# Design review: a minibinder against a HigB domain-containing protein

The target was a bacterial protein annotated as "Toxin-antitoxin system, antitoxin component HigB domain-containing protein".

Target sequence: MHIIARKTLIEFAEKYPDAKAPLKRWWTVCRKNNFGSFAELKRTFGSADIVLNCLIFNIGEGKYRLVARVNFTAYRLWIKYILPHKAYEKLNLREDEKCQ

Starting binder sequence: NHLTKRQRIYQIVDKAATLVVKIAEKMGEAAEELADEILEKLEEAVDNGYEGLEKMFKFVIAMAKMAGAEKAEKEMEELLKELEKVLND

Folding the sequences together gives this model.
Amino acid sequence: MHIIARKTLIEFAEKYPDAKAPLKRWWTVCRKNNFGSFAELKRTFGSADIVLNCLIFNIGEGKYRLVARVNFTAYRLWIKYILPHKAYEKLNLREDEKCQ
Amino acid sequence: NHLTKRQRIYQIVDKAATLVVKIAEKMGEAAEELADEILEKLEEAVDNGYEGLEKMFKFVIAMAKMAGAEKAEKEMEELLKELEKVLND
Repeated sequence: MHIIARKTLIEFAEKYPDAKAPLKRWWTVCRKNNFGSFAELKRTFGSADIVLNCLIFNIGEGKYRLVARVNFTAYRLWIKYILPHKAYEKLNLREDEKCQ
Repeated sequence: NHLTKRQRIYQIVDKAATLVVKIAEKMGEAAEELADEILEKLEEAVDNGYEGLEKMFKFVIAMAKMAGAEKAEKEMEELLKELEKVLND
């Protein structure tokens, strides 16, 4: 999967150092695989969810959430949010224009 | 049409992203980080009320021209026309 962008992961890990290793693992797995559907992705990321065109990943044993707009045809992920779980709970992705 | 204005613009940006990657590949590996920066800015422009999105498309067209990517240049010009039409709806 092409991920836009790795810089976003690095910047978050500077602010939240315990996210560094789990984000690196997430990056490595996504870069090594091309998922053509949510069903294919969920076989690798069993706790992942989808809301509209946004994938939601659990990072660091659920301490963080990564939200990305997906294009399965182009094998592309556009990172929208990386948040602590508490801040993620304030989002309403079903009404979020960024997930259209 | 079943798509919202934002969904239509995301589709145009996704097609533009494929062309940006092709242009960067023609420029060599050193341009890969530049391609990712451009793609991030395209997405941010969509998410921030489309401000600067046309300017970013014109920049990509100029980049395609400098790289000698004639097919990608023409395809980007067509995408810019589609973008302008959607923005004016």

However plausible they look, the structures and binding effects described here were computed, and none was measured.

## Round 1: Thr18Asn + Glu40Asp

Thr18, on the binder's first helix, grazed target Arg76, while Glu40, on its second helix, hydrogen-bonded to target Thr8. Our model estimated that the two swaps sharply diminished binding, so the starting design remained the running best.

The variant could not be placed reliably on the target. Aspartate has less reach than glutamate, and both new residues are modest helix formers, but the cause of the loss was unclear.

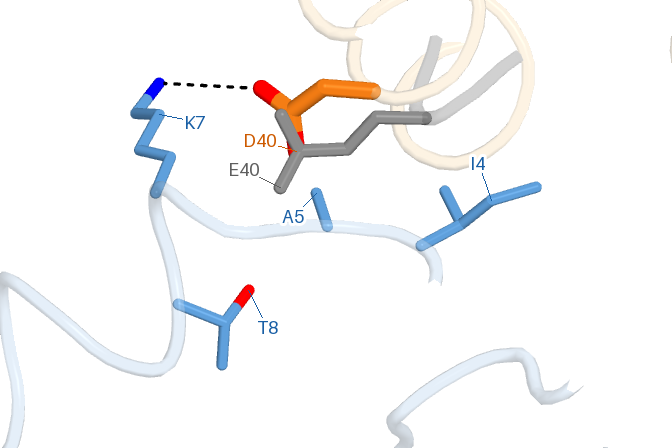
Glu40Asp beside target Ile4, Ala5, Lys7 and Thr8, with the old side chain in gray, the new one in orange and target residues in blue. These views use one predicted model apiece and draw its polar contacts as dashes; only those that persist from model to model count as bonds in the text.

## Round 2: Leu39Arg + Glu43Gln

On the binder's second helix, Leu39 rested against target Ile4 and Trp78. Binder Glu43 formed salt bridges with target Arg69 and Lys80 and also leaned on Trp78. Together, the swaps lowered predicted affinity steeply and were dropped.

No dependable bound arrangement emerged. Arginine probably brought a charge into a hydrophobic patch, while glutamine removed the charge that complemented two basic target residues. Either could have been enough.

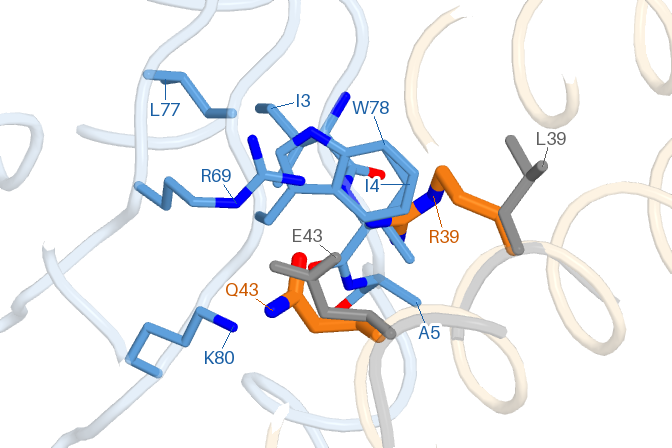
Leu39Arg and Glu43Gln laid onto the earlier design's pose, near target Ile4, Arg69, Trp78 and Lys80.

## Round 3: Gln7Asn + Leu39Val

Binder Gln7, in the first helix, lay against target Gln100, and binder Leu39 covered target Ile4 and Trp78. With both shortened, the binder was predicted to bind far less strongly, and the starting design stood.

The model found no convincing complex. Both swaps preserved the general chemistry, which suggested that reach or shape mattered. Valine may have been too short to fill the hydrophobic patch, although its effect was not isolated.

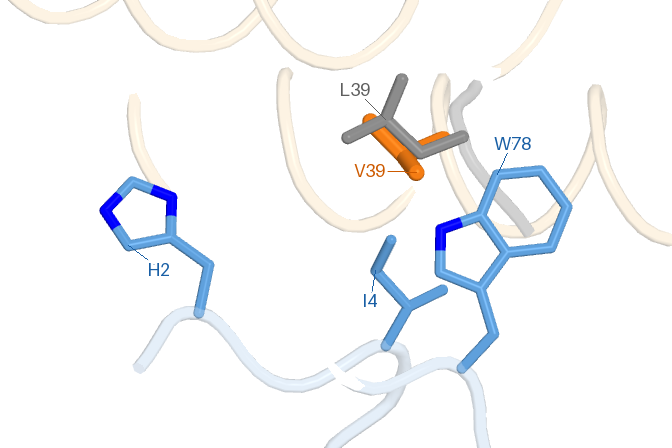
Leu39Val with target His2, Ile4 and Trp78.

## Round 4: Val13Trp + Asp14Phe

In the binder's first helix, Val13 brushed target Trp78. Its neighbor Asp14 formed a salt bridge with target Arg69 and hydrogen bonds to target Asn71 and Trp78. Aromatic rings at these positions strongly disfavored binding in the model and were not kept.

The variant's position on the target was uncertain. Phenylalanine could supply none of aspartate's polar interactions, and two adjacent bulky rings may also have crowded the target's strands.

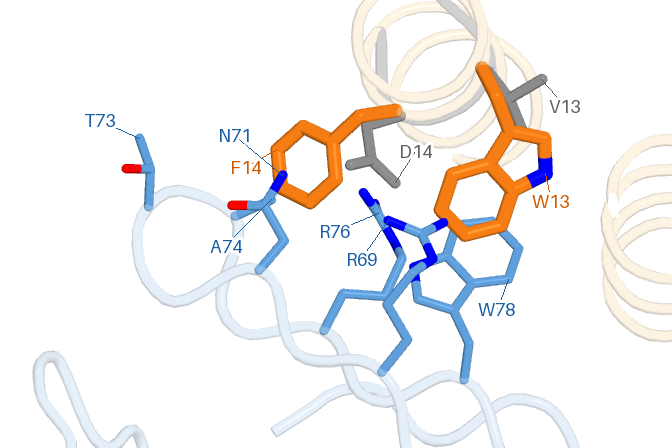
Val13Trp and Asp14Phe laid onto the earlier design's pose, near target Arg69, Asn71, Arg76 and Trp78.

## Round 5: Ile9Ala + Tyr10Arg

Ile9, in the binder's first helix, had no lasting contact with the target. Binder Tyr10 lay against target Arg69, Lys98 and Gln100, with hydrogen bonds to Lys80 and the backbone of Lys98. Our model estimated that the pair boosted binding, and it became the running best.

Arg10 still rested on target Arg69 and now hydrogen-bonded to the backbone of target Glu97 and Gln100. Arginine is a long, versatile donor, and those bonds may have outweighed its closeness to the positive charges of target Arg69 and Lys80. The gain came despite lost hydrogen bonds from binder Thr4 to target Gln100 and from binder Asp14 to target Trp78. Ala9, a good helix former, may also have contributed.

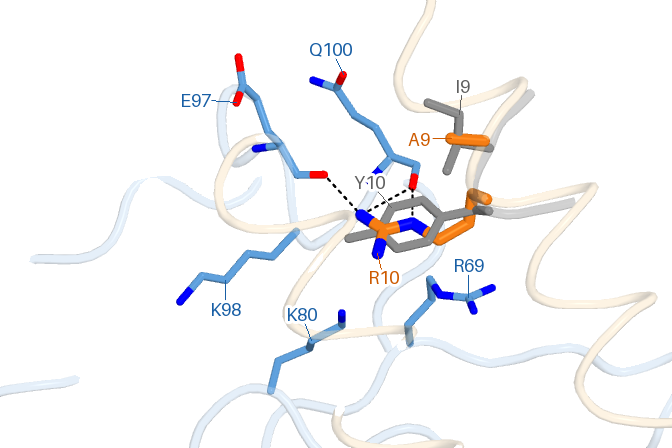
Ile9Ala and Tyr10Arg with target Arg69, Lys80, Glu97, Lys98 and Gln100.

## Round 6: Arg6Lys + Asp36Asn

Binder Arg6, in the first helix, lay against target Glu97 in a salt bridge, and binder Asp36, in the second, hydrogen-bonded to target His2. The swaps left predicted affinity about unchanged and were not adopted.

Lys6 still touched target Glu97, though without the salt bridge, and Asn36 kept the bond to target His2. Binder position 36 therefore seemed able to do its job without a negative charge.

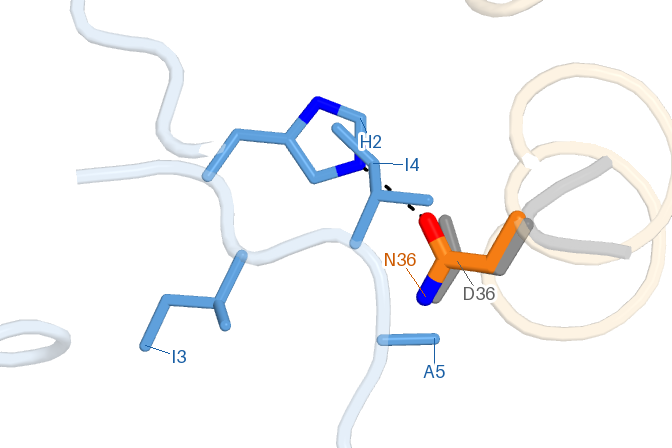
Asp36Asn with target His2, Ile3, Ile4 and Ala5.

## Round 7: Glu40Ala + Phe59Lys

In the running best, binder Glu40 touched target Ala5, paired with Lys7 and hydrogen-bonded to Thr8. Phe59, in the binder's third helix, had no regular target partner. The edited binder was expected to bind about as strongly, and the running best stayed.

Ala40 only skimmed target Ile4, and binder Glu43 stopped packing against target Lys80. Glu40's polar contacts thus looked dispensable, perhaps because water competes well for such interactions, although compensation by Lys59 could not be excluded.

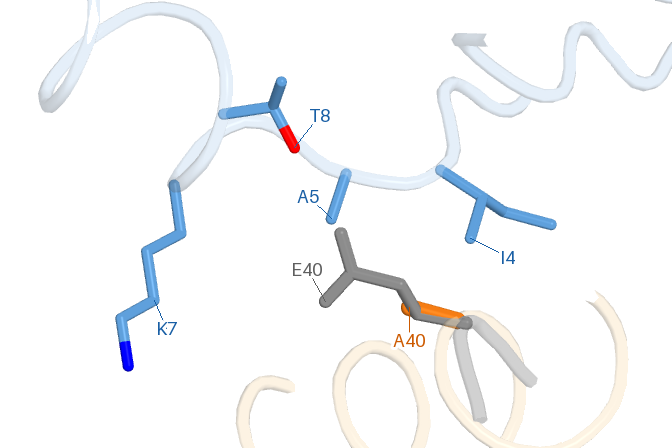
Glu40Ala with target Ile4, Ala5, Lys7 and Thr8.

## Round 8: Gln7Asn + Asp14Glu

Binder Gln7 rested on target Gln100, while binder Asp14 held its salt bridge to target Arg69 and hydrogen bond to Asn71. These swaps were computed to disfavor binding heavily and were discarded.

Asn7 nearly lost touch with target Gln100. Glu14 kept aspartate's partners and added a salt bridge and a backbone hydrogen bond with target Arg76, a hydrogen bond to Trp78, and packing against Asn71 and Trp78. That richer network did not explain the decline. The longer acid may have been strained, or the cost may have come from Asn7.

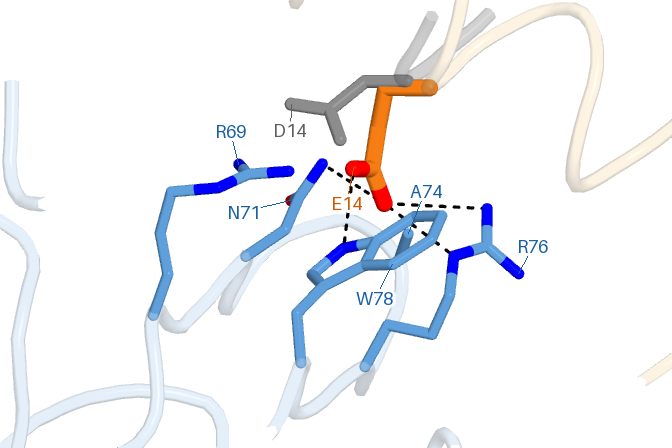
Asp14Glu with target Arg69, Asn71, Arg76 and Trp78.

## Round 9: Gln7Arg + Leu39Trp

Larger side chains replaced binder Gln7, next to target Gln100, and binder Leu39, over target Ile4 and Trp78. Our model estimated that this greatly diminished binding, and neither swap was retained.

No trustworthy placement was found. Tryptophan is hydrophobic but may have been too large for the space leucine occupied. Arg7 also added positive charge beside binder Arg6 and Arg10, another possible burden.

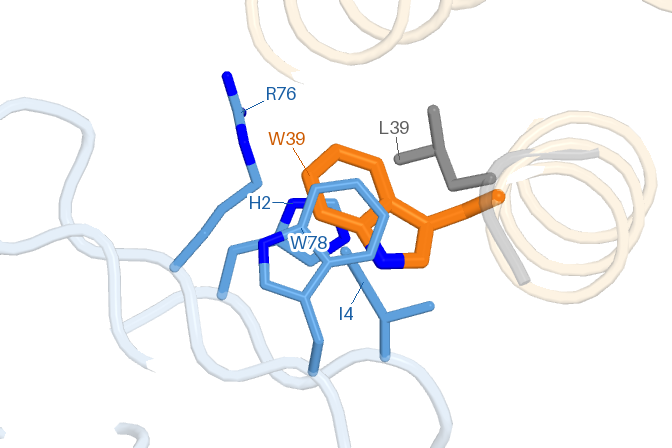
Leu39Trp laid onto the earlier design's pose, near target His2, Ile4, Arg76 and Trp78.

## Round 10: Tyr50Met + Lys85Glu

Tyr50 sat in a binder loop and Lys85 in the binder's fourth helix, neither in sustained contact with the target. The swaps raised predicted affinity and joined Ile9Ala + Tyr10Arg in the running best.

Met50 and Glu85 did not engage the target either, so direct contacts offered no explanation. A subtle change in the binder's fold was possible, as was a better charge match to a site rich in basic residues.

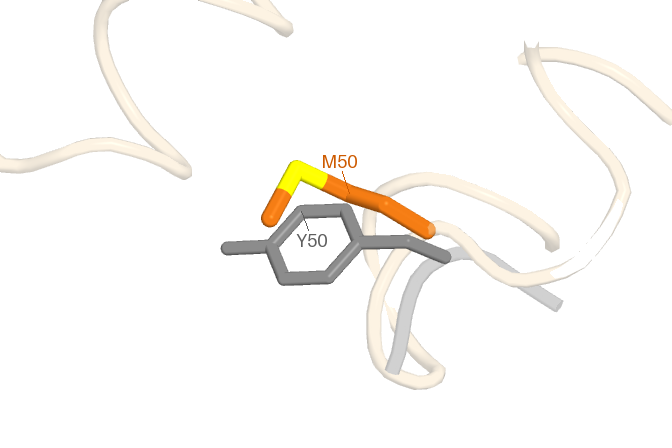
Tyr50Met, with no target residue near enough to be drawn.

## Round 11: Thr18Lys + Leu39Val

Binder Thr18 now hydrogen-bonded to target Arg76, and binder Leu39 still covered target Ile4 and Trp78. With these swaps, the binder was predicted to bind much less strongly, leaving the running best unchanged.

The model could not settle on a complex. Lys18 may have repelled target Arg76. Val39 had now appeared in two large losses with different companions, which strengthened the suspicion that it fitted the hydrophobic patch poorly.

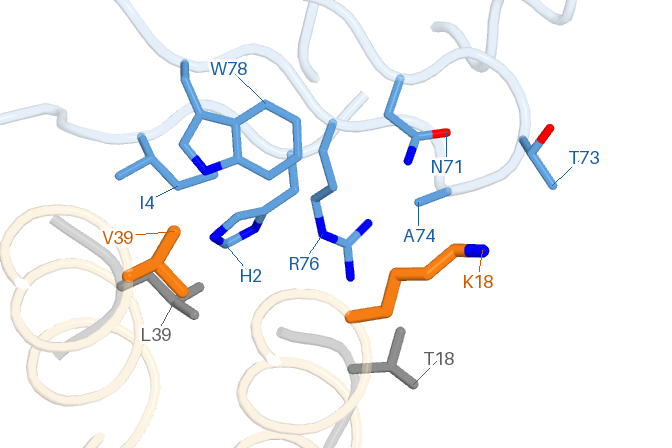
Thr18Lys and Leu39Val with target His2, Ile4, Asn71, Arg76 and Trp78.

## Round 12: Arg6Lys + Thr18Tyr

Binder Arg6 was paired with target Glu97, and binder Thr18 was bonded to target Arg76. These first-helix swaps strongly disfavored modelled binding and were set aside.

Lys6 kept the salt bridge, whereas Tyr18 gave up target Arg76 and lay against Thr73. Binder Arg10 lost both bonds to the target backbone, and binder Asp14 exchanged its hydrogen bond to target Asn71 for a backbone one. New contacts from binder Gln7 to target Gln100 and binder Asp36 to target His2 did not compensate. Since Lys6 had been tolerated in round 6, the bulky tyrosine was the likelier cause.

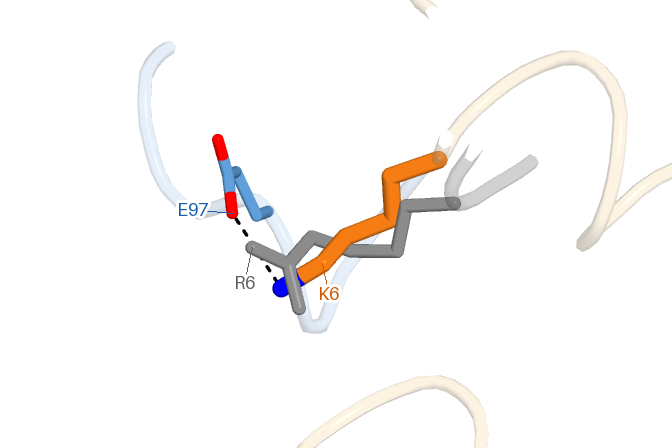
Arg6Lys with target Glu97.

## Round 13: Arg10Glu + Asp47Glu

Binder Arg10 bonded to the backbone of target Glu97 and Gln100, close to target Arg69 and Lys80. Asp47, on the binder's second helix, paired with target Lys80 and touched Lys98. Our model estimated that the swaps severely diminished binding, and they were dropped.

No credible bound structure resulted. An acid beside two basic target residues might have looked attractive, but a glutamate side chain cannot donate hydrogen bonds to backbone carbonyls. Lengthening Asp47 could also have disturbed its salt bridge.

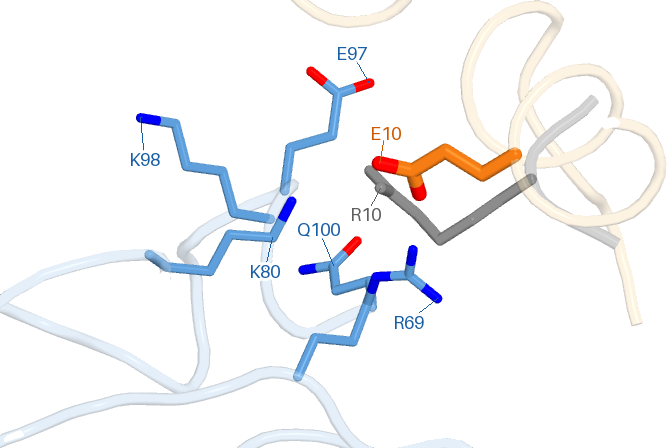
Arg10Glu with target Arg69, Lys80, Glu97, Lys98 and Gln100.

## Round 14: Arg6Lys + Ala17Glu

Binder Arg6 paired with target Glu97, and Ala17, farther along the same helix, nestled against target Arg76 and Trp78. The combination lowered computed affinity by a wide margin and was not kept.

The binder shifted on the target. Lys6 retained the salt bridge, but Glu17 touched only target Trp78 and formed no ion pair with Arg76. Binder Arg10 lost its bonds to the target backbone, and binder Asp14 its bond to target Asn71. The space that suited alanine was probably too tight for a larger, charged residue.

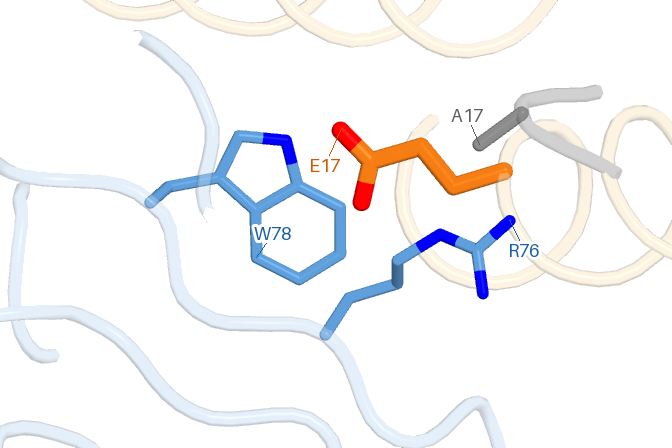
Ala17Glu with target Arg76 and Trp78.

## Round 15: Arg10Asn + Glu40Arg

Binder Arg10 reached the backbone of target Glu97 and Gln100, while binder Glu40 contacted target Ile4, Ala5, Lys7 and Thr8. So edited, the binder was expected to bind far more weakly, and the running best held.

Asn10 rested on target Arg69 but made neither backbone bond, presumably for lack of reach. Arg40 touched target Ala5 and found a salt bridge with Glu11, but sat near the positive charge of target Lys7. Binder Val13 and Asp14 gained contacts with target Trp78. The missing bonds, the new repulsion or both could have outweighed those gains.

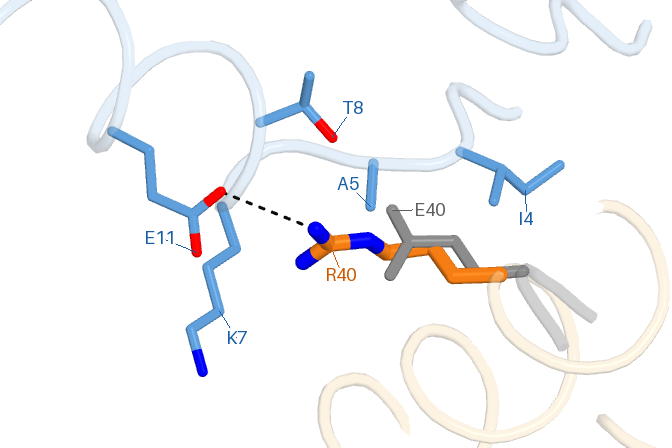
Glu40Arg with target Ile4, Ala5, Lys7, Thr8 and Glu11.

## Round 16: Met27Leu + Glu33Asp

Neither Met27, in the binder's first helix, nor Glu33, in its second, touched the target consistently. The swaps had a roughly neutral influence on predicted binding and were not carried forward.

Leu27 and Asp33 likewise found no target partner. Conservative changes outside the contact surface probably left the interface much as it was.

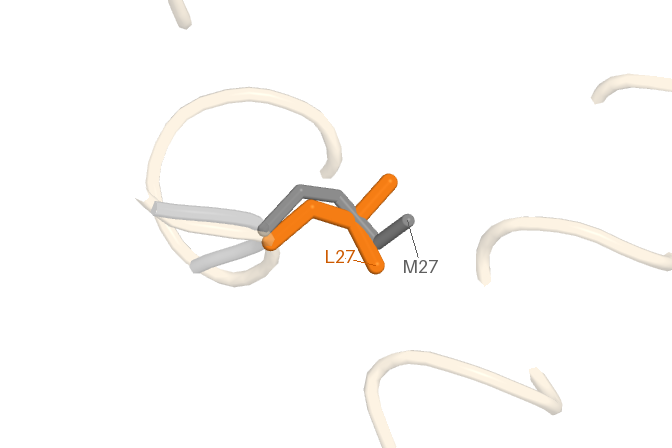
Met27Leu, with no target residue close enough to appear.

## Round 17: Arg10Trp + Val21Ile

Binder Arg10 lay on target Arg69 and bonded to the target backbone, while Val21, on the same helix, lightly touched target His2 and Arg76. Our model estimated that the pair greatly weakened binding, and it was rejected.

Trp10 packed against target Arg69 and Trp78 without arginine's hydrogen bonds, and Ile21 settled against target His2. Binder Arg6 and Asp14 picked up contacts, but Asp14 lost its salt bridge to target Arg69, and binder Glu40 let go of target Ile4 and Thr8. Added hydrophobic bulk apparently could not replace the polar network around binder positions 10 and 14.

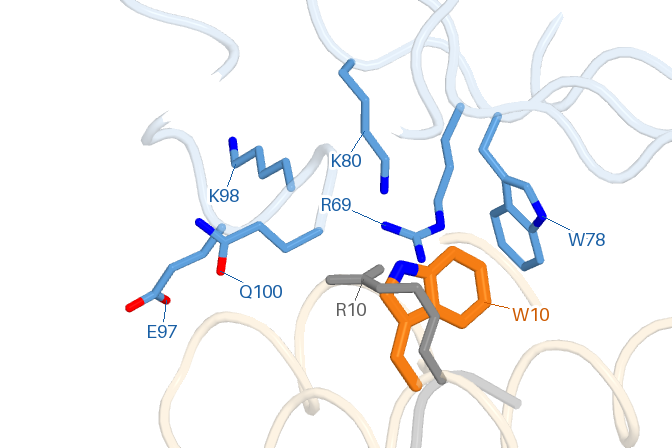
Arg10Trp with target Arg69, Trp78, Lys80, Glu97, Lys98 and Gln100.

## Round 18: Asp14Asn + Leu39Glu

Binder Asp14 engaged target Arg69 and Asn71, and binder Leu39 sat on target Ile4 and Trp78. The swaps cut predicted affinity drastically and were discarded.

The variant had no well-defined position on the target. Asparagine lacked the charge for the salt bridge, and glutamate would have put a charge against a nonpolar surface. Both were plausible causes.

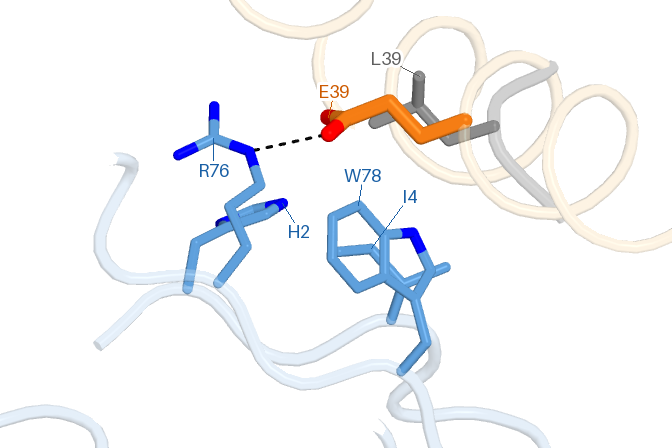
Leu39Glu with target His2, Ile4, Arg76 and Trp78.

## Round 19: Asp14Glu + Glu32Asp

Binder Asp14 paired with target Arg69 and bonded to Asn71, while Glu32, in the binder's second helix, formed a salt bridge with target Arg31. With the acids exchanged, the binder was predicted to bind far less strongly, and the running best stood.

Glu14 built the same expanded network as in round 8, including target Arg76 and Trp78, while the shorter Asp32 lost target Arg31. That broken bridge may have mattered, but a second large loss with Glu14 suggested a cost that its contacts did not reveal.

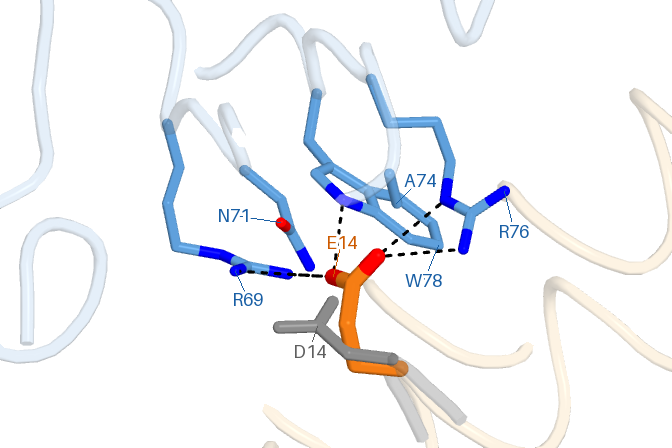
Asp14Glu among target Arg69, Asn71, Ala74, Arg76 and Trp78.

## The final design

The best design overall came from round 10 and carried Ile9Ala + Tyr10Arg + Tyr50Met + Lys85Glu. It was predicted to bind far better than the starting design, with a confidently modelled interface.

Final binder sequence: NHLTKRQRARQIVDKAATLVVKIAEKMGEAAEELADEILEKLEEAVDNGMEGLEKMFKFVIAMAKMAGAEKAEKEMEELLKELEEVLND

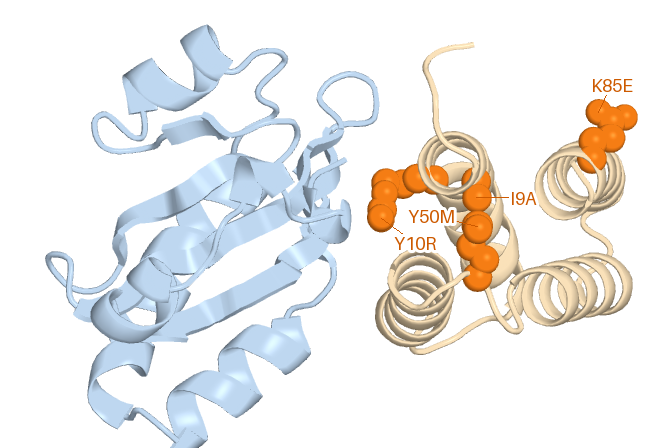
The whole final complex, with the target in pale blue, the binder in pale orange and side chains that differ from the start as orange spheres.

## What this target wants from a binder

The predictions favored two binder helices presenting a small hydrophobic center flanked by charged residues. Because swaps came in pairs, the preferences at single positions remain inferences.

At the center, they favored leucine at binder position 39, against target Ile4 and Trp78, and a small alanine at 17, against target Arg76 and Trp78. Around it, they favored binder Asp14 facing target Arg69 and Asn71, binder Glu43 bridging target Arg69 and Lys80, and binder Asp47 beside target Lys80. Position 10 did best with arginine, which reached the backbone of target Glu97 and Gln100 despite nearby like charges.

Binder Gln7, Thr18 and Glu32 also looked worth preserving. There was more freedom at binder positions 6, 36 and 40, which tolerated lysine, asparagine and alanine respectively, and the Met50 and Glu85 pair helped from outside the interface.

The predictions argued against smaller, bulkier or charged replacements for binder Leu39, against lengthening or neutralizing Asp14, against larger residues at 17 and 18, and against glutamate, asparagine or tryptophan at 10. Extra contacts alone were a poor guide, since several variants gained them while predicted binding fell sharply.